# Substitutions in an antibody Fv modelled against a PadR regulator

The target was the bacterial PadR family transcriptional regulator (regulatory protein PadR).

Target sequence: MIVENTQTQMRKGILEYCILSIIAKGETYASDIIAELKKAQLLVVEGTLYPLLTRLKNNGLLTYNWVESTSGPPRKYYILADEGKKVLEQLDKTWTELEFAVHTAIGNRNKPDEPEANNEKNQPEI

Starting Fv, numbered sequentially along each chain: VH: EVQLQESGAELMKPGASVKISCKATGYTFTEAMMEWIKQRPGHSLEWIGEIEPLYNEAYYNEKVKGKVTFTADASSNTAYMQLSSLTSEDSAVYYCARSQDYFGYWGQGTTLTVSS VL: DIELTQSPATLSVTPGDSVSLSCRASQSTNAPVHWYQQKSHESPRLLIKYTSTLESGIPSRFSGSGSGTDFTLSINSVETEDFGVYFCQQEYKNVYTFGGGTKLDIK

Predicted starting complex, target first:
Amino acid sequence: MIVENTQTQMRKGILEYCILSIIAKGETYASDIIAELKKAQLLVVEGTLYPLLTRLKNNGLLTYNWVESTSGPPRKYYILADEGKKVLEQLDKTWTELEFAVHTAIGNRNKPDEPEANNEKNQPEI
Amino acid sequence: EVQLQESGAELMKPGASVKISCKATGYTFTEAMMEWIKQRPGHSLEWIGEIEPLYNEAYYNEKVKGKVTFTADASSNTAYMQLSSLTSEDSAVYYCARSQDYFGYWGQGTTLTVSS
Amino acid sequence: DIELTQSPATLSVTPGDSVSLSCRASQSTNAPVHWYQQKSHESPRLLIKYTSTLESGIPSRFSGSGSGTDFTLSINSVETEDFGVYFCQQEYKNVYTFGGGTKLDIK
Repeated sequence: MIVENTQTQMRKGILEYCILSIIAKGETYASDIIAELKKAQLLVVEGTLYPLLTRLKNNGLLTYNWVESTSGPPRKYYILADEGKKVLEQLDKTWTELEFAVHTAIGNRNKPDEPEANNEKNQPEI
Repeated sequence: EVQLQESGAELMKPGASVKISCKATGYTFTEAMMEWIKQRPGHSLEWIGEIEPLYNEAYYNEKVKGKVTFTADASSNTAYMQLSSLTSEDSAVYYCARSQDYFGYWGQGTTLTVSS
Repeated sequence: DIELTQSPATLSVTPGDSVSLSCRASQSTNAPVHWYQQKSHESPRLLIKYTSTLESGIPSRFSGSGSGTDFTLSINSVETEDFGVYFCQQEYKNVYTFGGGTKLDIK
């Protein structure tokens, strides 16, 4: 319960960031987005994706067009809105900063007595 | 089996507030939006808005802004709609519904009667 | 916002008749239309999704068609269980709109 809640909170914003990135690359239908998220081992089921896409749409970060299909129902073709492009650029920066901060904080606590841990301590005091 | 169970009928006085619940079973609560729909006697269906249950974020029809508040409790799989400052215009049946692009599953409806 | 106009408001038929119910959107959005049946004292029930896709468990005498601004629900050989009110619905820019309804009555 506590572990599952914590995992959900950690993934929340990362999934939205990944979704925006996938749409920016040209993966525009929900099935394509699901395929890319599965490839990244984010384990998203299709039902979980719809609320996230709706949230991003409601906040003005993406939009969509309906595209007719000759072999089935029409499908949504997702597009980043201008605000979504701006947010994605800022999220790229935020992710870089967060990745660095987290790695700095946790270090190599699982690796005992490695010489490359010493590399950072061997930085001359000068 | 997907089921949406709403709270029971309410008889209220003008100016009061009421909170209607919708308990979801048969699916993962955070995997779909929850919609709220109003139907006054002899009138059509009116979409009130939706709650996104993972972020607990509500989005309202512009026509009802300030009248309703949506919340969700993922630990109990329950969505809530609170109506404030009740008037006779709020007398209606209120449905919760699960959506994707359409409303595939509906609650049984909650009848709200506002009378002096 | 989109407005959906359903016509006729009431349609009186004899069981066995075939009927068409109209839903007209105020503007074309390429969005599909979904259709619901509501019987007296019941919740609405989804019949047709994405304009023409029959929902599981719905009899094949129901069908949907249309595009642009003009959409149609057809019932081939109406049965007594089909009497009730029919609503169309469309989503556009995250606003859900219902038509005013068509009441299907026994003649």

All structures and effects on binding were computed, not measured, with each outcome reflecting a structure prediction model's assessment of the interface.

## Phenylalanine in place of VH Tyr55

In the starting Fv, the initial parent sequence, VH Tyr55 lay against target Lys12, Glu16 and Arg55, hydrogen-bonding to Glu16 and the Lys12 backbone. Phenylalanine in its place was predicted to be neutral. The ring kept its packing without either bond, suggesting that the hydroxyl was dispensable.

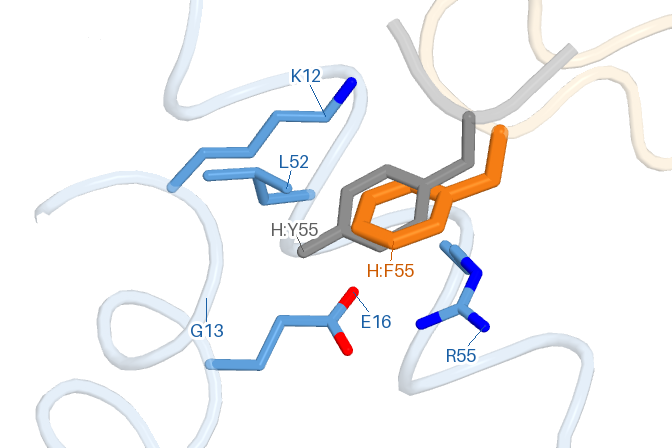
Phenylalanine (orange) in place of VH Tyr55 (gray), with target Lys12, Glu16 and Arg55 (blue). Throughout, dashed lines are the polar contacts of just the one model drawn; some don't hold up in repeat predictions, and the text doesn't count them.

## Isoleucine in place of VH Asp101, lysine in place of VL Ala31

Both original residues touched target Trp66, and VH Asp101 formed a salt bridge with target Lys76. This mutant was expected to reduce affinity greatly relative to the parent sequence. It could not be placed reliably on the target. Losing a polar partner for Lys76 or adding a long cationic side chain beside Trp66 may have been responsible.

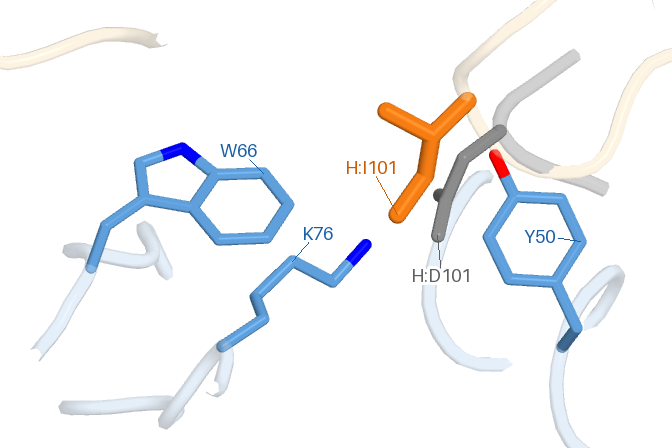
Isoleucine in place of VH Asp101, with target Tyr50, Trp66 and Lys76.

## Tryptophan in place of VH Tyr55

A larger ring replaced the tyrosine beside target Lys12, Glu16 and Arg55. Little change in affinity was expected. Tryptophan kept these neighbours and reached target Leu52, perhaps offsetting the loss of the tyrosine's hydrogen bonds and one between VL Asn94 and target Asn58.

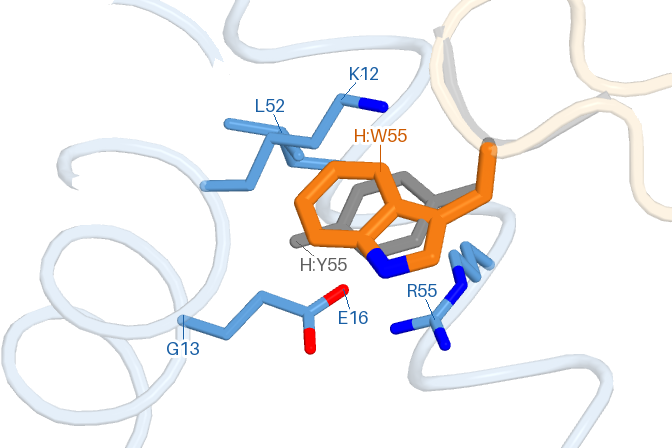
Tryptophan in place of VH Tyr55, with target Lys12, Glu16, Leu52 and Arg55.

## Aspartate in place of VH Glu31, serine in place of VH Gln100

VH Glu31 touched target Gly47 and hydrogen-bonded to Thr48, while VH Gln100 met target Tyr50 through packing and a backbone hydrogen bond. Shortening both was predicted to be neutral. Of these contacts, only the Gly47 packing and backbone bond survived, and VH Glu50 lost its bond to target Asn58. The longer side chains apparently added little.

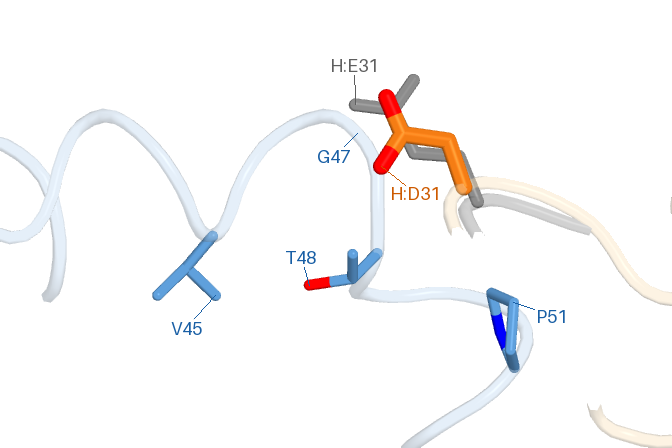
Aspartate in place of VH Glu31, with target Gly47 and Thr48.

## Serine in place of VH Tyr55

This substitution removed the ring resting on target Lys12, Glu16 and Arg55. Predicted affinity stayed near that of the parent sequence. Serine only grazed Arg55, whose salt bridge moved from VH Glu57 to VH Glu52, a possibly compensating rearrangement.

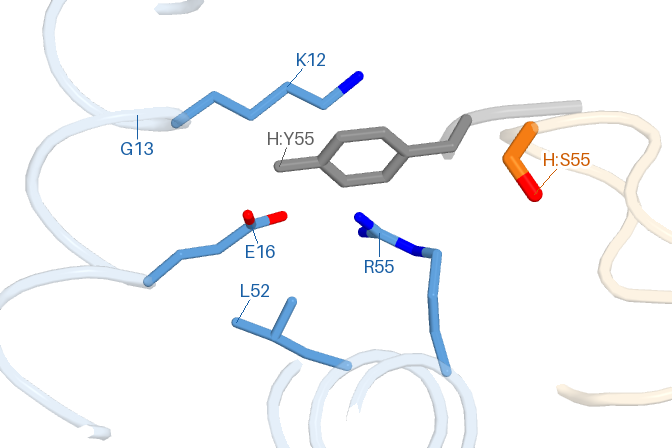
Serine in place of VH Tyr55, with target Lys12, Glu16 and Arg55.

## Aspartate in place of VL Ala31

VL Ala31 made a nonpolar contact with target Trp66. Aspartate was expected to enhance affinity, and this mutant became the parent sequence. The new residue kept the contact and added a hydrogen bond to Trp66, while VH Asp101 gained a backbone bond to target Tyr50. VL Pro32 lost contact with target Pro74, and VL Asn94 lost its packing against target Lys57 and its bond to Asn58. A small polar group probably suited the edge of the indole ring.

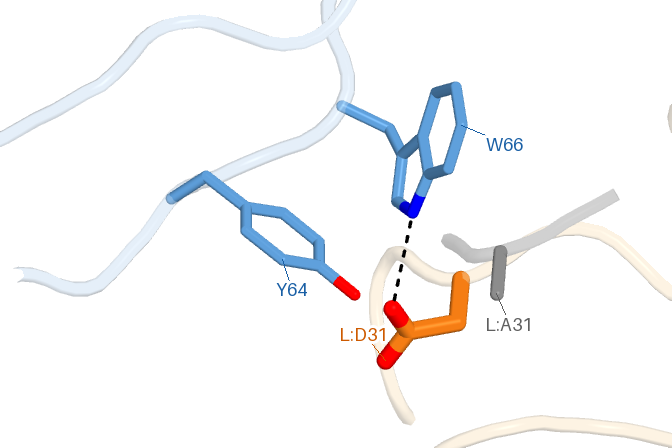
Aspartate in place of VL Ala31, with target Tyr64 and Trp66.

## Tyrosine in place of VL Asn94

In the new parent sequence, VL Asn94 hydrogen-bonded to target Lys57. The substitution was predicted to be deleterious. Tyrosine leaned against Lys57 and bonded instead to the target Leu62 backbone, while VH Glu57 gained packing with target Arg55. Lys57 may have been better served by a compact polar partner.

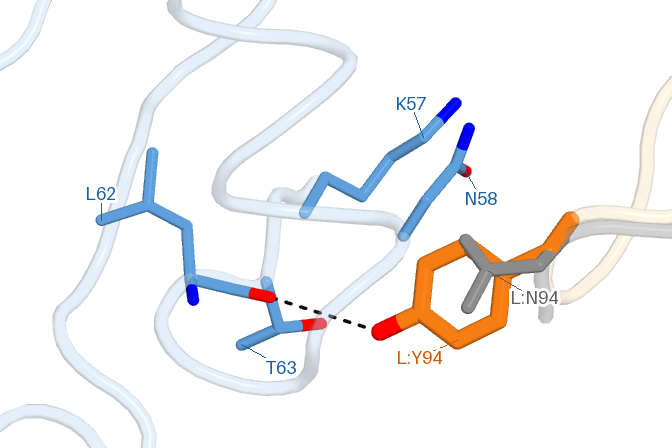
Tyrosine in place of VL Asn94, with target Lys57 and Leu62.

## Glutamine in place of VH Tyr55, tryptophan in place of VH Glu57

VH Tyr55 contacted target Lys12, Leu52 and Arg55, and VH Glu57 formed a salt bridge with that arginine. Together, the substitutions were predicted to be strongly deleterious. No dependable binding geometry emerged. Given the earlier tolerance at VH position 55, trading the acid for a bulky ring seemed the likelier cause, although this was not isolated.

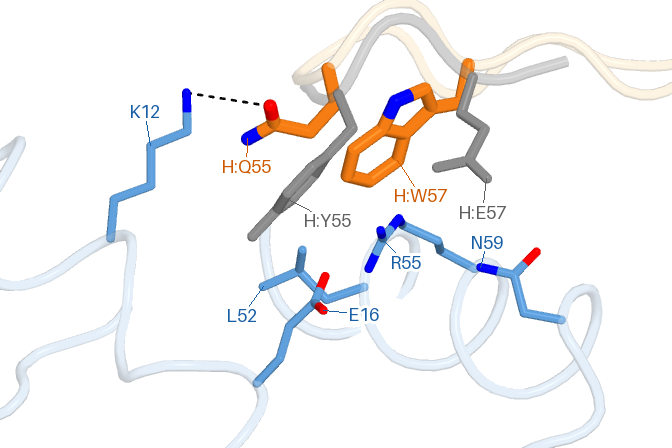
Glutamine and tryptophan in place of VH Tyr55 and VH Glu57, with target Lys12, Arg55 and Asn59.

## Asparagine in place of VH Asp101

VH Asp101 paired with target Lys76, touched Trp66 and made a backbone hydrogen bond to target Tyr50. Its amide counterpart was expected to leave affinity essentially unchanged. Asparagine retained the latter two contacts, packed against Tyr50 and hydrogen-bonded to Lys76, implying that polarity sufficed without charge.

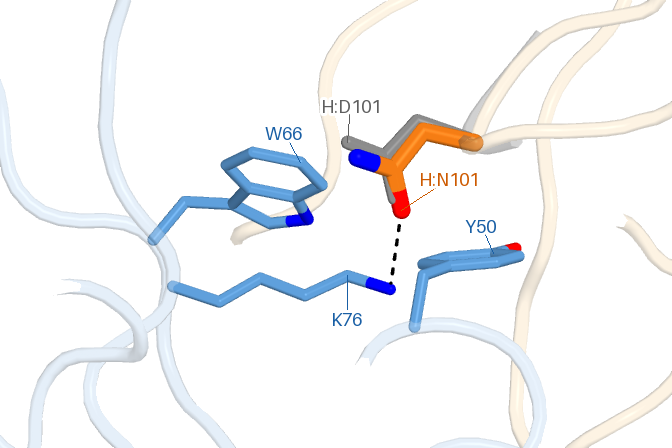
Asparagine in place of VH Asp101, with target Tyr50, Trp66 and Lys76.

## Tyrosine in place of VH Glu57, leucine in place of VH Tyr59

VH Glu57 paired with target Arg55, while VH Tyr59 covered target Arg55, Asn58 and Asn59, hydrogen-bonding to the last. Reduced affinity was expected for this mutant. The new tyrosine touched Arg55 and bonded to Asn59, leucine reached only Asn58, and VH Tyr55 lost its bond to target Lys12. Either the missing salt bridge or the diminished packing could have contributed.

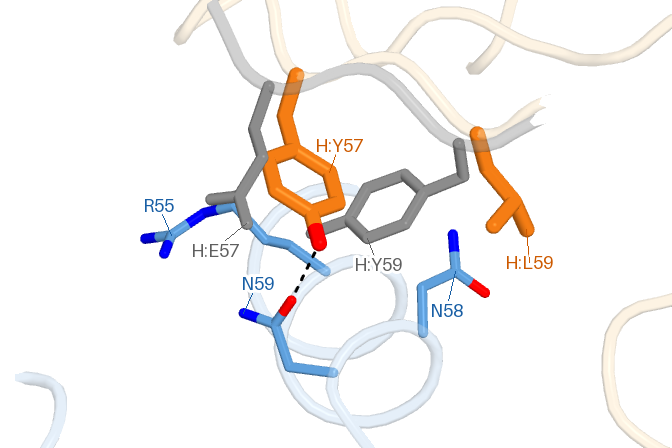
Tyrosine and leucine in place of VH Glu57 and VH Tyr59, with target Arg55, Asn58 and Asn59.

## Tyrosine in place of VL Asn94, arginine in place of VL Tyr96

VL Asn94 bonded to target Lys57, whereas VL Tyr96 scarcely reached target Tyr50. The combination was predicted to be deleterious. Tyrosine again met target Lys57 and Leu62, and arginine brought a potentially repulsive charge near Lys57. VH contacts also shifted, with both gains and losses. Because the tyrosine was unfavourable alone, arginine's contribution remained uncertain.

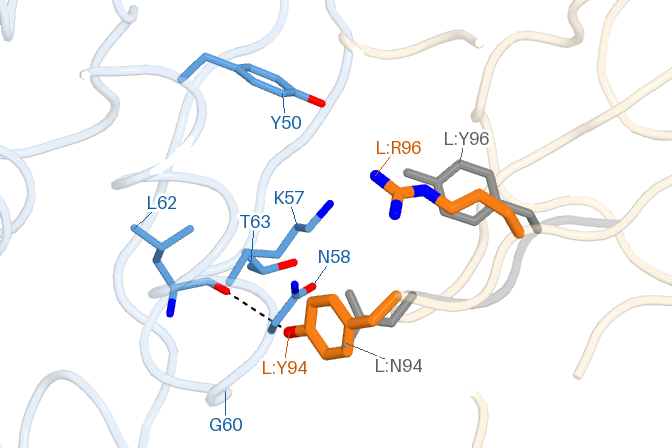
Tyrosine and arginine in place of VL Asn94 and VL Tyr96, with target Tyr50, Lys57 and Leu62.

## Tryptophan in place of VH Glu52

VH Glu52 sat against target Pro51 and Arg55. Tryptophan there was expected to reduce affinity. It touched target Pro51 and Leu52, and neighbouring residues made new contacts with target Thr8 and Lys12. Hydrogen bonds from VH Glu50 to target Asn58 and from VH Tyr55 to target Lys12 disappeared, suggesting that the bulky ring displaced the loop.

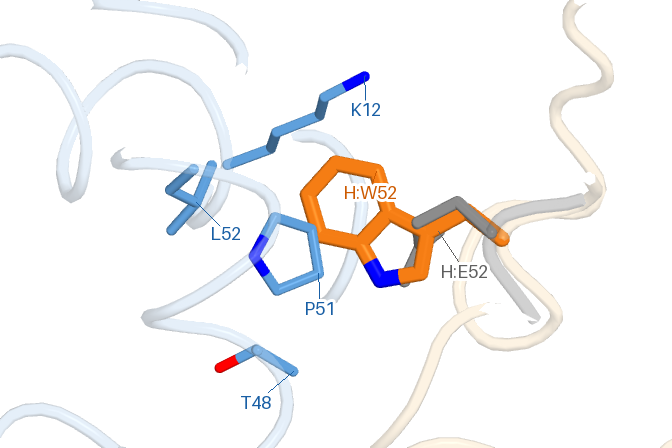
Tryptophan in place of VH Glu52, with the parent overlaid on the new pose beside target Lys12, Pro51 and Leu52.

## Asparagine in place of VL Asp31

VL Asp31 packed against and hydrogen-bonded to target Trp66. The prediction for asparagine was neutral. Only the packing remained, so neither that bond nor the negative charge readily explained aspartate's advantage over alanine.

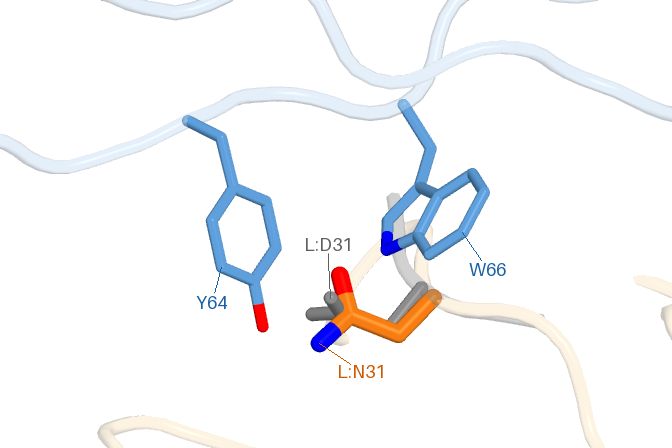
Asparagine in place of VL Asp31, with target Tyr64 and Trp66.

## Phenylalanine in place of both VH Tyr59 and VL Tyr50

VH Tyr59 contacted target Arg55, Asn58 and Asn59, and VL Tyr50 rested on target Trp66, Pro73 and Pro74. Removing both hydroxyls was predicted to be beneficial, and this mutant became the parent sequence. Both rings kept their packing, although the hydrogen bond to Asn59 was lost. VH Glu57 and VH Asp101 gained packing with target Arg55 and Tyr50, respectively. Less polar rings may have been easier to bury, but neither substitution could be credited alone.

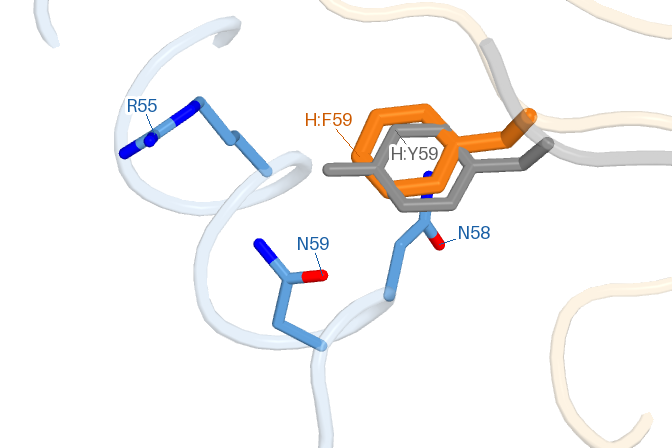
Phenylalanine in place of VH Tyr59, with target Arg55, Asn58 and Asn59.

## Phenylalanine in place of VH Tyr55, tyrosine in place of VL Phe50

VH Tyr55 touched target Lys12, Glu16, Leu52 and Arg55, while VL Phe50 met target Trp66, Pro73 and Pro74. This pair was predicted to be neutral and was not retained. VH Phe55 lacked the Lys12 backbone bond and Glu16 contact, and VL Tyr50 preserved the packing. This hinted, without proving, that VH Phe59 mattered more in the preceding gain.

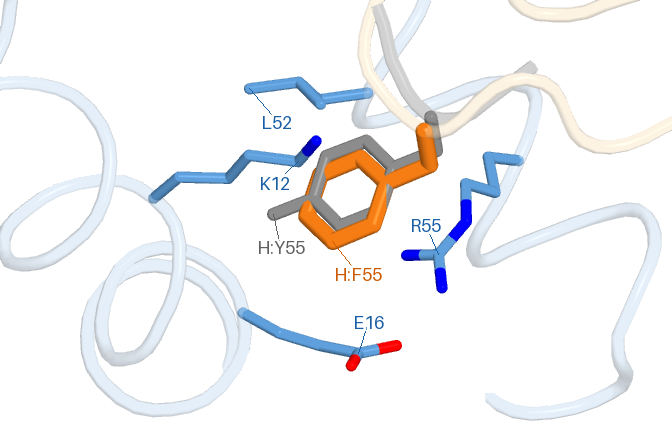
Phenylalanine in place of VH Tyr55, with target Lys12, Glu16, Leu52 and Arg55.

## Final sequence and predicted preferences

The best design carried VL Asp31, VL Phe50 and VH Phe59. Together, these substitutions were expected to enhance affinity greatly over the starting Fv, and the interface was modelled with moderate confidence.

Final Fv: VH: EVQLQESGAELMKPGASVKISCKATGYTFTEAMMEWIKQRPGHSLEWIGEIEPLYNEAFYNEKVKGKVTFTADASSNTAYMQLSSLTSEDSAVYYCARSQDYFGYWGQGTTLTVSS VL: DIELTQSPATLSVTPGDSVSLSCRASQSTNDPVHWYQQKSHESPRLLIKFTSTLESGIPSRFSGSGSGTDFTLSINSVETEDFGVYFCQQEYKNVYTFGGGTKLDIK

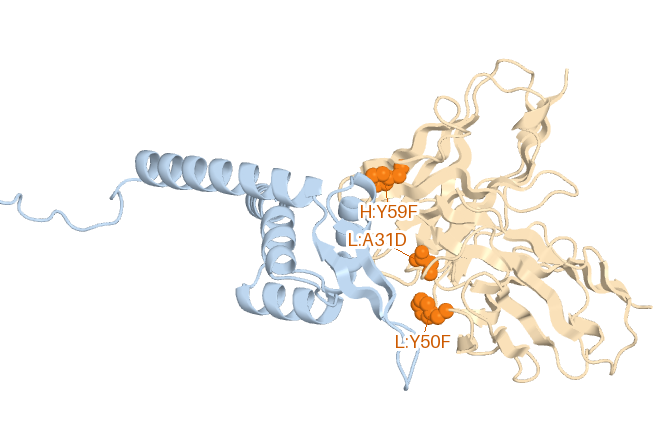
The final complex, with the target pale blue, the Fv pale orange and substituted side chains as orange spheres.

Around target Trp66, the predictions favoured a small polar residue at VL position 31 and an aromatic ring at VL position 50. Aspartate or asparagine at VH position 101 linked target Tyr50, Trp66 and Lys76. Along the helical surface from target Pro51 to Asn59, they favoured glutamates at VH positions 52 and 57 beside Arg55, an aromatic ring (probably phenylalanine) at VH position 59, and compact, polar VL Asn94 beside target Lys57. VH position 55 tolerated varied side chains despite its extensive contacts.

The predictions argued against bulky rings at VH position 52 and VL position 94. On the weaker evidence of double mutants, they also discouraged an aromatic at VH position 57, aliphatic residues at VH positions 59 and 101, and positive charge at VL positions 31 and 96, facing a target surface already rich in lysine and arginine.